Nanobody variants against a Capnocytophaga DUF1493 family protein

Target, a DUF1493 family protein from Capnocytophaga: MREELQQLIEKFVGKEAFSSQTALNKELHIEGDDAEDLLVAFSEAFEVDISDFPFDDYFYSESKVPYLWFIKFLGLGKEKKPFYIYQLETAIKIKRLL

Starting nanobody, numbered sequentially along the chain: QVQLQESGGGLVQPGGSLRLSCAASGFIRRAGIMSWVRQAPGEGREWVSRIDWVLGNTYYADSVKGRFTIARDNVKNTLYLLMDSLKSDDTAVYYCAREEIRLRSGTRYIYWGQGTQVTVSS

Backbone model:
């Protein structure tokens, strides 16, 4: 993992251990505005086109975990795909996040 | 909505120094880009320096590299430009700009301050 990418992710989650195989949403619980801000900052820092990224397939719009837990408990929430850090590494190489 | 207010401009002699400030207020997103842009009389706008707000990466135009320093204070939401070794060519109105992108809507917001005059004269 590039040092700059690790530093970016650390701004949002602190000094937690993570790797290229760690899911930002499923394991680090980055959702809502934090997910959006992370991806925008990623695009700015690495010059990666994120304009076509399917945000809703991976991230909830709400960042309040207890509310999301309650919705999932009732069976009402849409299941999200895991978004792995290696997807960001790939996006740096091809200049686009898909 | 973001509001930007520059300050710190003035008249200095060649070789002098100034520190410009840009106070940002209103609803400010965590991610964004802040820049200094200048406009000399009768000229177009010239990009001077940029800082990425989250990582703090800095970038400079070749004309100011080594003489100007861009910095930020995330607590005060304030951008700075420390200008050293000023030359007559640096005479301009200096503008602060902030760019924010809303990924989910695809909307781009660009906010400008009103500018502060810097005059370098012997």
């Amino acid at each position: 993992m590039r040092e700059e990418l690790q530093q970016l992710i650390e701004k949002f989650v602190g000094k937690e251990a993570f790797s290229s195989q760690t899911a930002l949403n499923k394991e680090l619980h980055i959702e809502g505005d934090d997910a959006e801000d992370l991806l925008v900052a990623f695009s700015e820092a690495f010059e990666v086109d994120i304009s076509d990224f399917p945000f809703d397939d991976y991230f909830y719009s709400e960042s309040k975990v207890p509310y999301l837990w309650f919705i999932k408990f009732l069976g009402l929430g849409k299941e999200k795909k895991p978004f792995y850090i290696y997807q960001l590494e790939t996006a740096i190489k091809i200049k686009r996040l898909l | 909505q973001v509001q930007l207010q520059e300050s710190g401009g003035g008249l200095v002699q060649p070789g002098g120094s100034l520190r410009l400030s840009c106070a940002a207020s209103g609803f400010i997103r965590r991610a964004g880009i802040m820049s200094w842009v200048r406009q000399a009389p009768g000229e177009g706008r010239e990009w001077v320096s940029r800082i990425d707000w989250v990582l703090g990466n800095t970038y400079y135009a070749d004309s100011v590299k080594g003489r100007f320093t861009i910095a930020r204070d995330n607590v005060k939401n304030t951008l700075y430009l420390l200008m050293d070794s000023l030359k007559s060519d640096d005479t301009a109105v200096y503008y602060c700009a902030r760019e924010e992108i809303r990924l989910r809507s695809g909307t781009r917001y660009i906010y400008w301050g009103q500018g502060t005059q810097v005059t370098v004269s012997s």

Every structure and binding outcome described here was computed, and none was measured.

Trial 1 was the I33T/N57R variant, and the predicted verdict was a binder about equivalent to the starting design, which remained the reference. In CDR1, I33 had rested against target E44, whereas the smaller threonine only grazed it. In CDR2, R57 replaced a faint contact with a hydrogen bond to the backbone of target A45, and binder L103 also reached target F55. These gains and losses may have cancelled, or each may have mattered little.

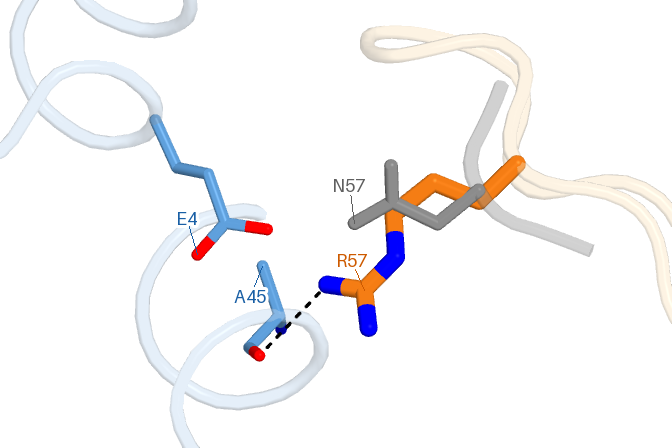
N57R beside target E4 and A45, with the old side chain in gray, the new one in orange and target residues in blue. Dashes in these pictures mark polar contacts in a single prediction; the discussion ignores those that don't recur across predictions.

The R50Q/R102K/R104K variant of trial 2 was predicted to bind far less tightly than the reference. In CDR3, R104 had formed salt bridges with target D33 and E36, hydrogen-bonded to E36 through its backbone and lain against target F55. Binder R50 and R102 had only brushed target E44 and E36, respectively. The variant could not be placed reliably on the target. Lysine keeps the charge but lacks arginine's broad, flat hydrogen-bonding group, which made R104K a plausible cause, though it was not tested alone.

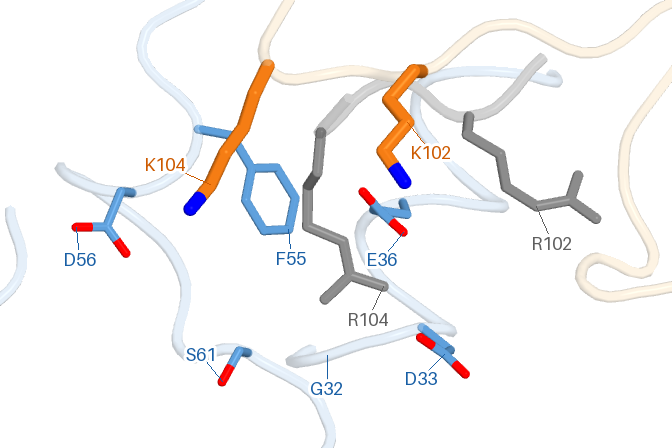
R104K and R102K, with target D33, E36, F55 and S61.

Trial 3 made one change in CDR2, D52A, and the predicted outcome for binding was an improvement. The aspartate had sat in marginal contact with target E44 and A45, and alanine kept only a slight touch on E44. Nearby, the backbone of binder G32 gained a hydrogen bond to E44, and binder L55 reached target F46. Removing a negative charge beside a glutamate probably relieved repulsion and let the loops settle. D52A was carried forward in the new reference.

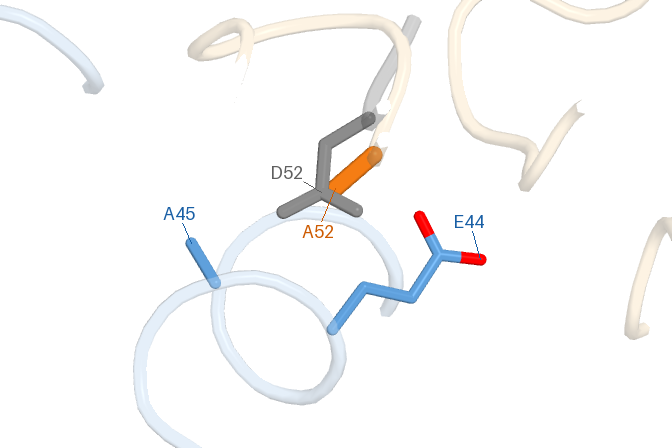
D52A next to target E44 and A45.

Had R30S/Y59L/R104L been adopted in trial 4, the target would have been held far more weakly, according to the prediction. In CDR1, R30 had hydrogen-bonded to the backbone of target K11 and lain against F12 and D37, while serine offered only a backbone hydrogen bond to D37. Binder L59 lost the tyrosine's hydrogen bond to target E47. L104 gave up the salt bridges to target D33 and E36 and merely skimmed E36 and D56. Leucine seemed poorly suited to that acidic patch, although the other edits may have contributed.

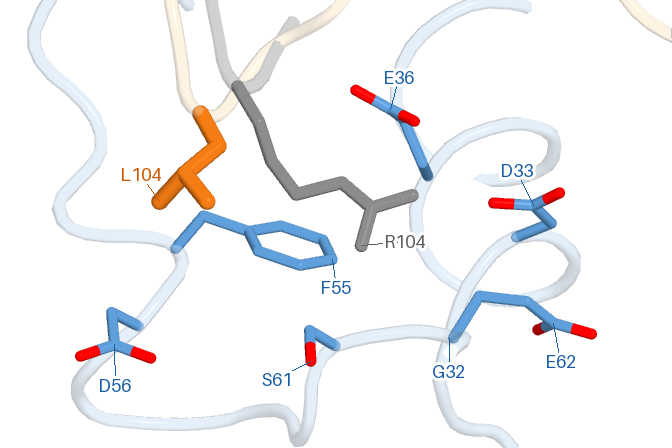
R104L among target D33, E36, F55, D56 and S61.

In trial 5, the computed effect of L103F on binding, judged against the reference, was a reduction. This CDR3 leucine had nestled between target helix residues E36 and L39 and loop residue I50. Phenylalanine kept the backbone hydrogen bond to E36 and the contact with I50, but left L39 and spread toward target S51, F53 and F55. The site may suit a compact aliphatic group better than a rigid ring, even one that touches more of the loop.

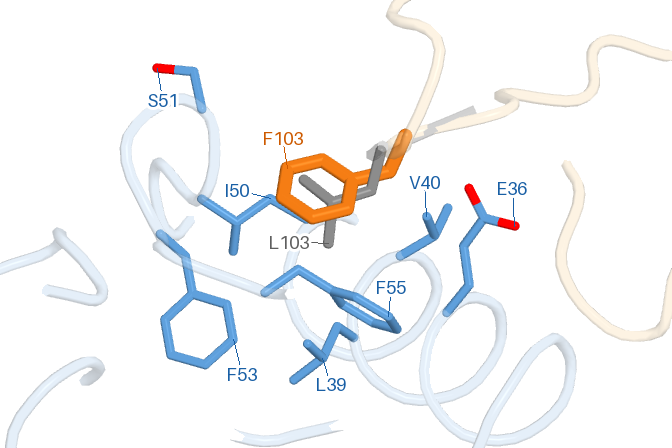
L103F with target E36, L39, I50, S51, F53 and F55.

Trial 6 was the V54A/L55F/L103F variant, and the predicted verdict was a severely impaired binder. In CDR2, V54 had fitted against target L8, K11 and A41, whereas alanine scarcely reached the last two. The new phenylalanine at binder position 55 exchanged target Q7 and F46 for E4, and binder R30 lost its contact with target D37. F103 did reach target L39 this time. The larger drop than with L103F alone suggested an added cost from the CDR2 edits.

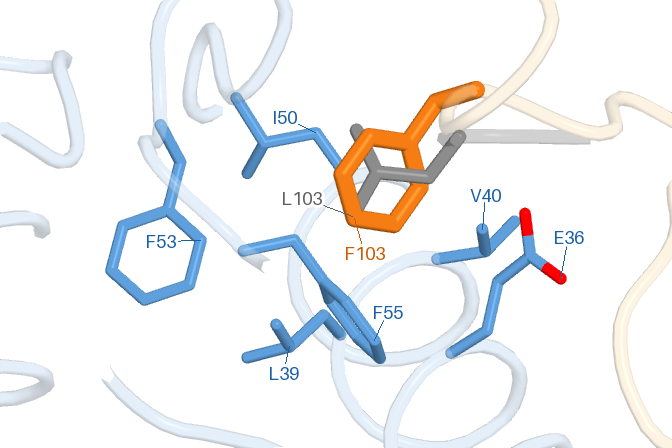
L103F with target E36, L39, V40, I50 and F55.

Taken as a whole, the N57I/Y59M/L103R variant of trial 7 was expected to bind far less tightly than the reference. Binder N57 had leaned on target A45, Y59 had hydrogen-bonded to target E47, and L103 had occupied the site beside target L39 and I50. No dependable bound arrangement emerged. Methionine cannot replace the tyrosine hydroxyl, and arginine would bring a charge into a largely nonpolar site, so either could have contributed.

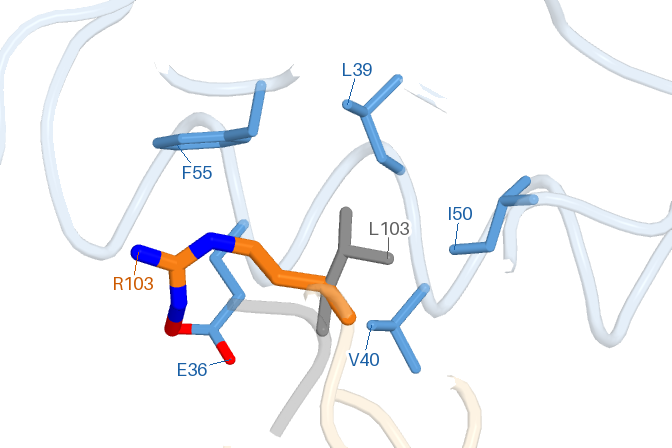
L103R and target E36, L39, V40, I50 and F55.

Trial 8 changed the binder by R30A/A31W/N57V, and the predicted outcome was a steep decline in binding. In CDR1, A31 had sat directly against the target helix at D37, V40 and A41, where there was probably no room for tryptophan. The edits also removed the arginine that had reached target K11 and F12 and altered the side chain facing target A45. The variant's position on the target was too uncertain to confirm a clash.

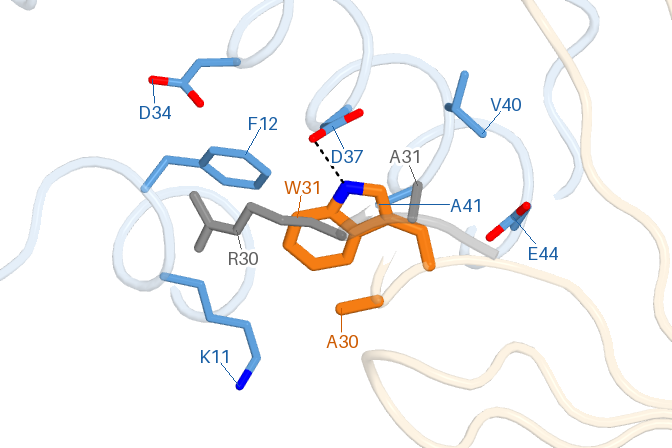
A31W and R30A, with target K11, F12, D37, V40 and A41.

Had V54D/L55V/Y59K been adopted in trial 9, the modelled hold on the target would have been far weaker. Binder V54 and L55 had together covered a largely nonpolar surface including target L8, A41, A45 and F46, while Y59 had bonded to target E47. No trustworthy complex was obtained. Burying an aspartate would be costly, even near target K11, and the shorter valine at position 55 may have left part of that surface uncovered.

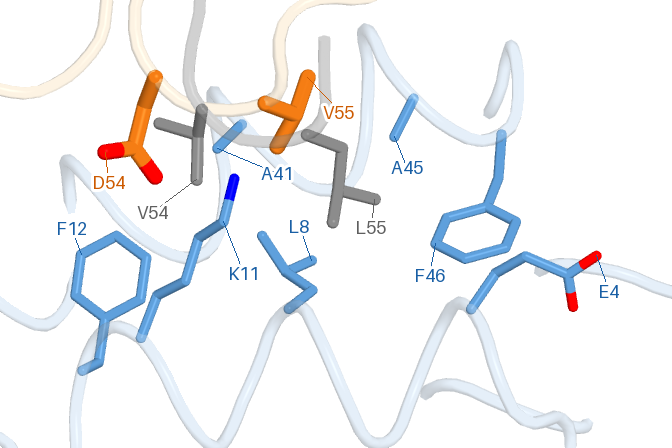
L55V and V54D, with target L8, K11, A41, A45 and F46.

In trial 10, the predicted effect of V54D/L55V/R102H on binding was a large reduction from the reference. Again there was no reliable structure from which to read new contacts. Binder R102 had made only a glancing contact with target E36, and Y59 was left intact this time. The shared V54D/L55V pair was therefore the likeliest cause in both trials, although its two edits could not be separated.

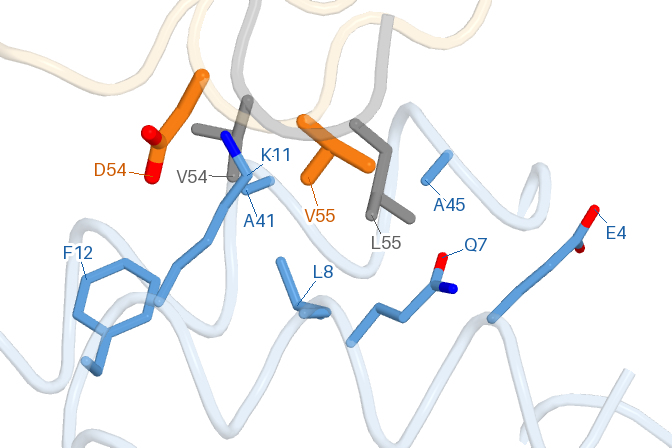
L55V and V54D, with target Q7, L8, K11, F12 and A41.

Trial 11 was the I101T/G106N variant, and the computed verdict was an improved binder. Both edits lay in CDR3. Isoleucine had only grazed target V40, whereas threonine settled against it, and N106 lightly touched target S51 where glycine had made no lasting contact. These small differences did not fully explain the gain, which may have involved the shape of the loop. Both edits joined D52A in the reference.

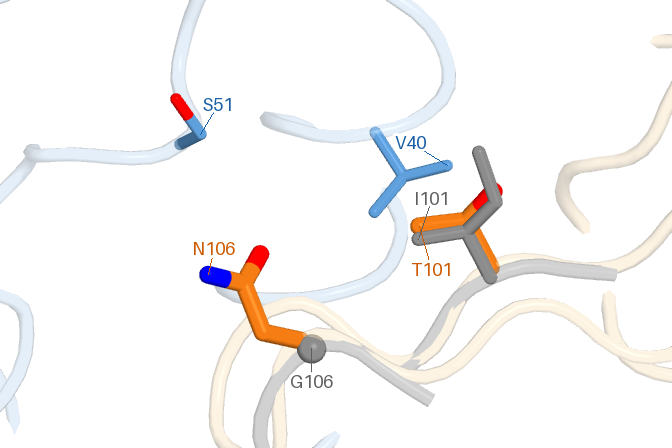
I101T and G106N near target V40 and S51.

The G32E/Y59E variant of trial 12 was predicted to bind much less tightly than that reference. The hydrogen bonds from the backbone of binder G32 to target E44 and from Y59 to target E47 disappeared, and neither glutamate found a stable partner. Binder R30, A31 and A52 also lost contacts, although R29 gained a salt bridge to target D33. The added negative charges were probably repelled by this acidic stretch of the target, consistent with the result for D52A.

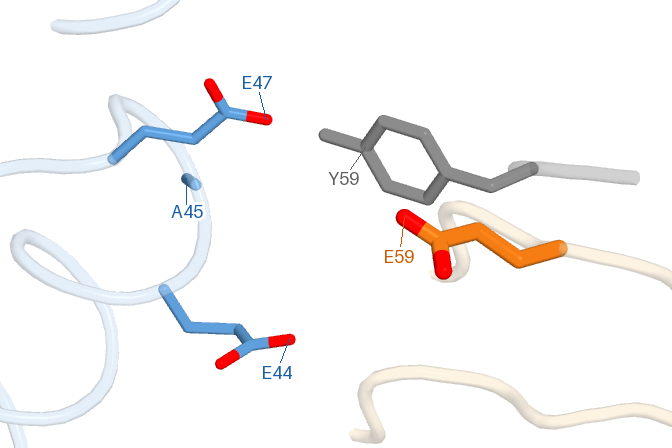
Y59E with target E44, A45 and E47.

Trial 13 made a single change, R30Y, and the predicted outcome was essentially no change in binding. Tyrosine lay against target F12 and D37 as arginine had, but lacked the hydrogen bond to the backbone of K11. Elsewhere, binder Y59 traded its hydrogen bond to target E47 for simple contact, A31 and V54 lost some contact, and L103 reached target F55. Position 30 thus seemed to depend more on bulk than on charge. The reference kept arginine.

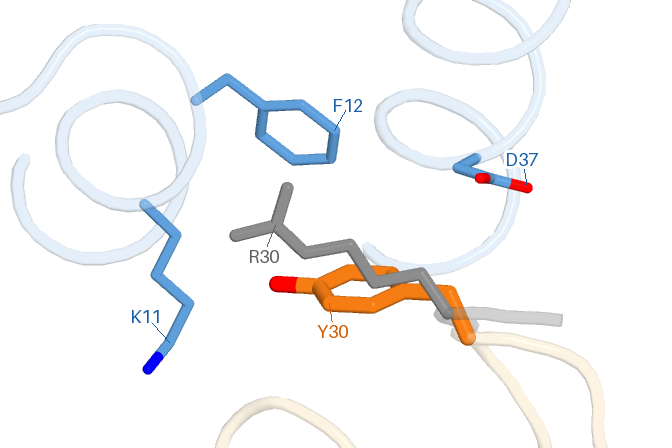
R30Y beside target K11, F12 and D37.

Had I33K/V54W/T101Y been adopted in trial 14, a weaker hold on the target would have been expected. K33 rested against target E44 as isoleucine had, without forming a salt bridge, and Y101 extended from target V40 to I50. W54 exchanged target L8 for F12, while binder R30 lost its hydrogen bond to target K11 and its contact with D37. The large indole may have crowded that arginine, though no edit was isolated. A new hydrogen bond from binder N57 to the backbone of target A45 did not make up the difference.

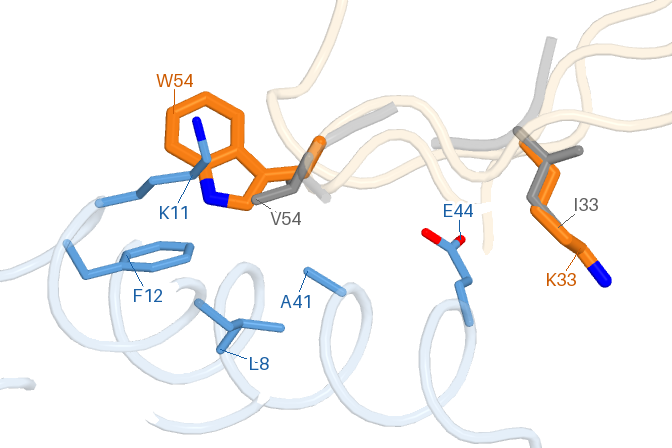
V54W and I33K, with target L8, K11, F12, A41 and E44.

In trial 15, the computed effect of A52L/T101Y/L103I on binding, judged against the reference, was an improvement. L52 covered target A45 as well as E44, and Y101 again spanned target V40 and I50. I103 kept the leucine's contacts and added target V40 and F55, while binder R29 gained a salt bridge to target D33. Broader nonpolar contact plausibly outweighed the loss of binder G32's hydrogen bond and of some contact from V54 and L55. No single edit could be credited, and all three were carried forward.

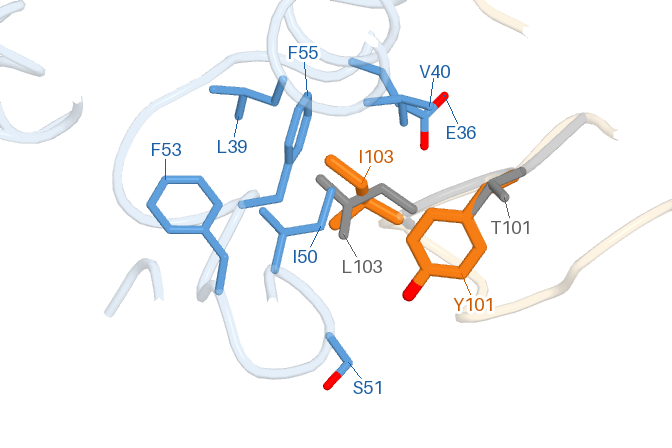
L103I and T101Y, with target E36, L39, V40, I50 and F55.

Trial 16 was the I33V variant, and the predicted verdict was a binder about equivalent to the reference. Valine sat against target E44 just as isoleucine had, suggesting that the extra carbon contributed little. The reference kept I33.

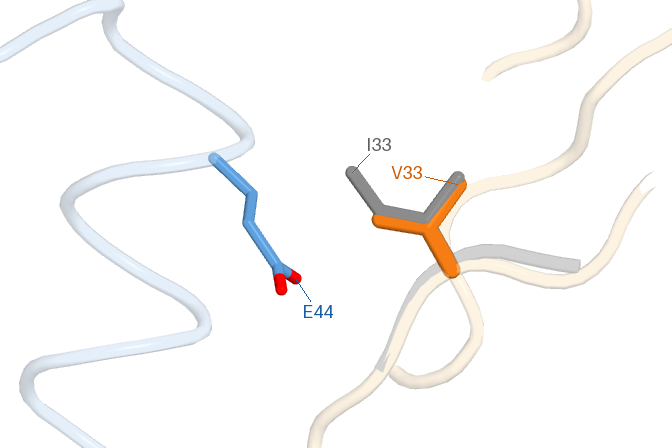
I33V next to target E44.

The best design overall came from trial 15. It differed from the start by D52L/I101Y/L103I/G106N and was predicted to bind far better, with a confidently modelled interface.

Final nanobody: QVQLQESGGGLVQPGGSLRLSCAASGFIRRAGIMSWVRQAPGEGREWVSRILWVLGNTYYADSVKGRFTIARDNVKNTLYLLMDSLKSDDTAVYYCAREEYRIRSNTRYIYWGQGTQVTVSS

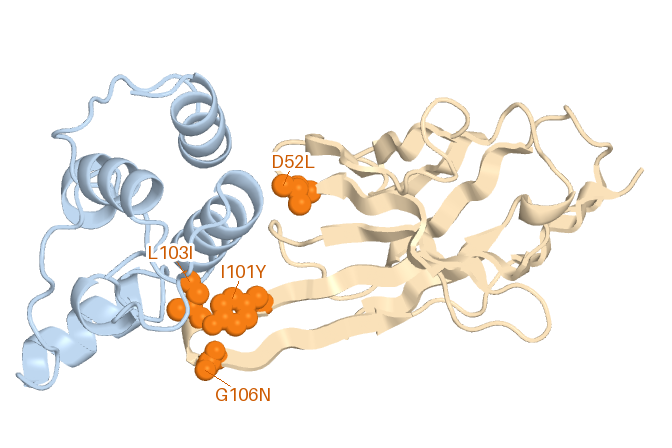
The whole final complex, with the target in pale blue, the binder in pale orange and the side chains that differ from the start as orange spheres.

The predictions favored a binder that met the target's acidic helix with arginines and covered the neighboring nonpolar surfaces with closely fitting side chains. Binder R29 and R104 supplied salt bridges to target D33 and E36, with R29 also reaching D37. Position 103 did best with a branched aliphatic residue against target L39 and I50, and in the best design Y101 lay alongside it over target V40 and I50. In CDR1, the better designs kept a small A31 and a large residue at position 30, where arginine and tyrosine were comparable, while position 33 accepted isoleucine or valine. In CDR2, they had an uncharged alanine or leucine at position 52 and kept V54 and L55 against the surface around target L8, K11 and A41.

The predictions disfavored aspartate at binder position 52 and phenylalanine at 103, each on the evidence of a single edit. Combined edits argued less directly against acidic residues at 32, 54 and 59, tryptophan at 31 or 54, alanine at 54, a charge at 103, and replacing R104, even with lysine.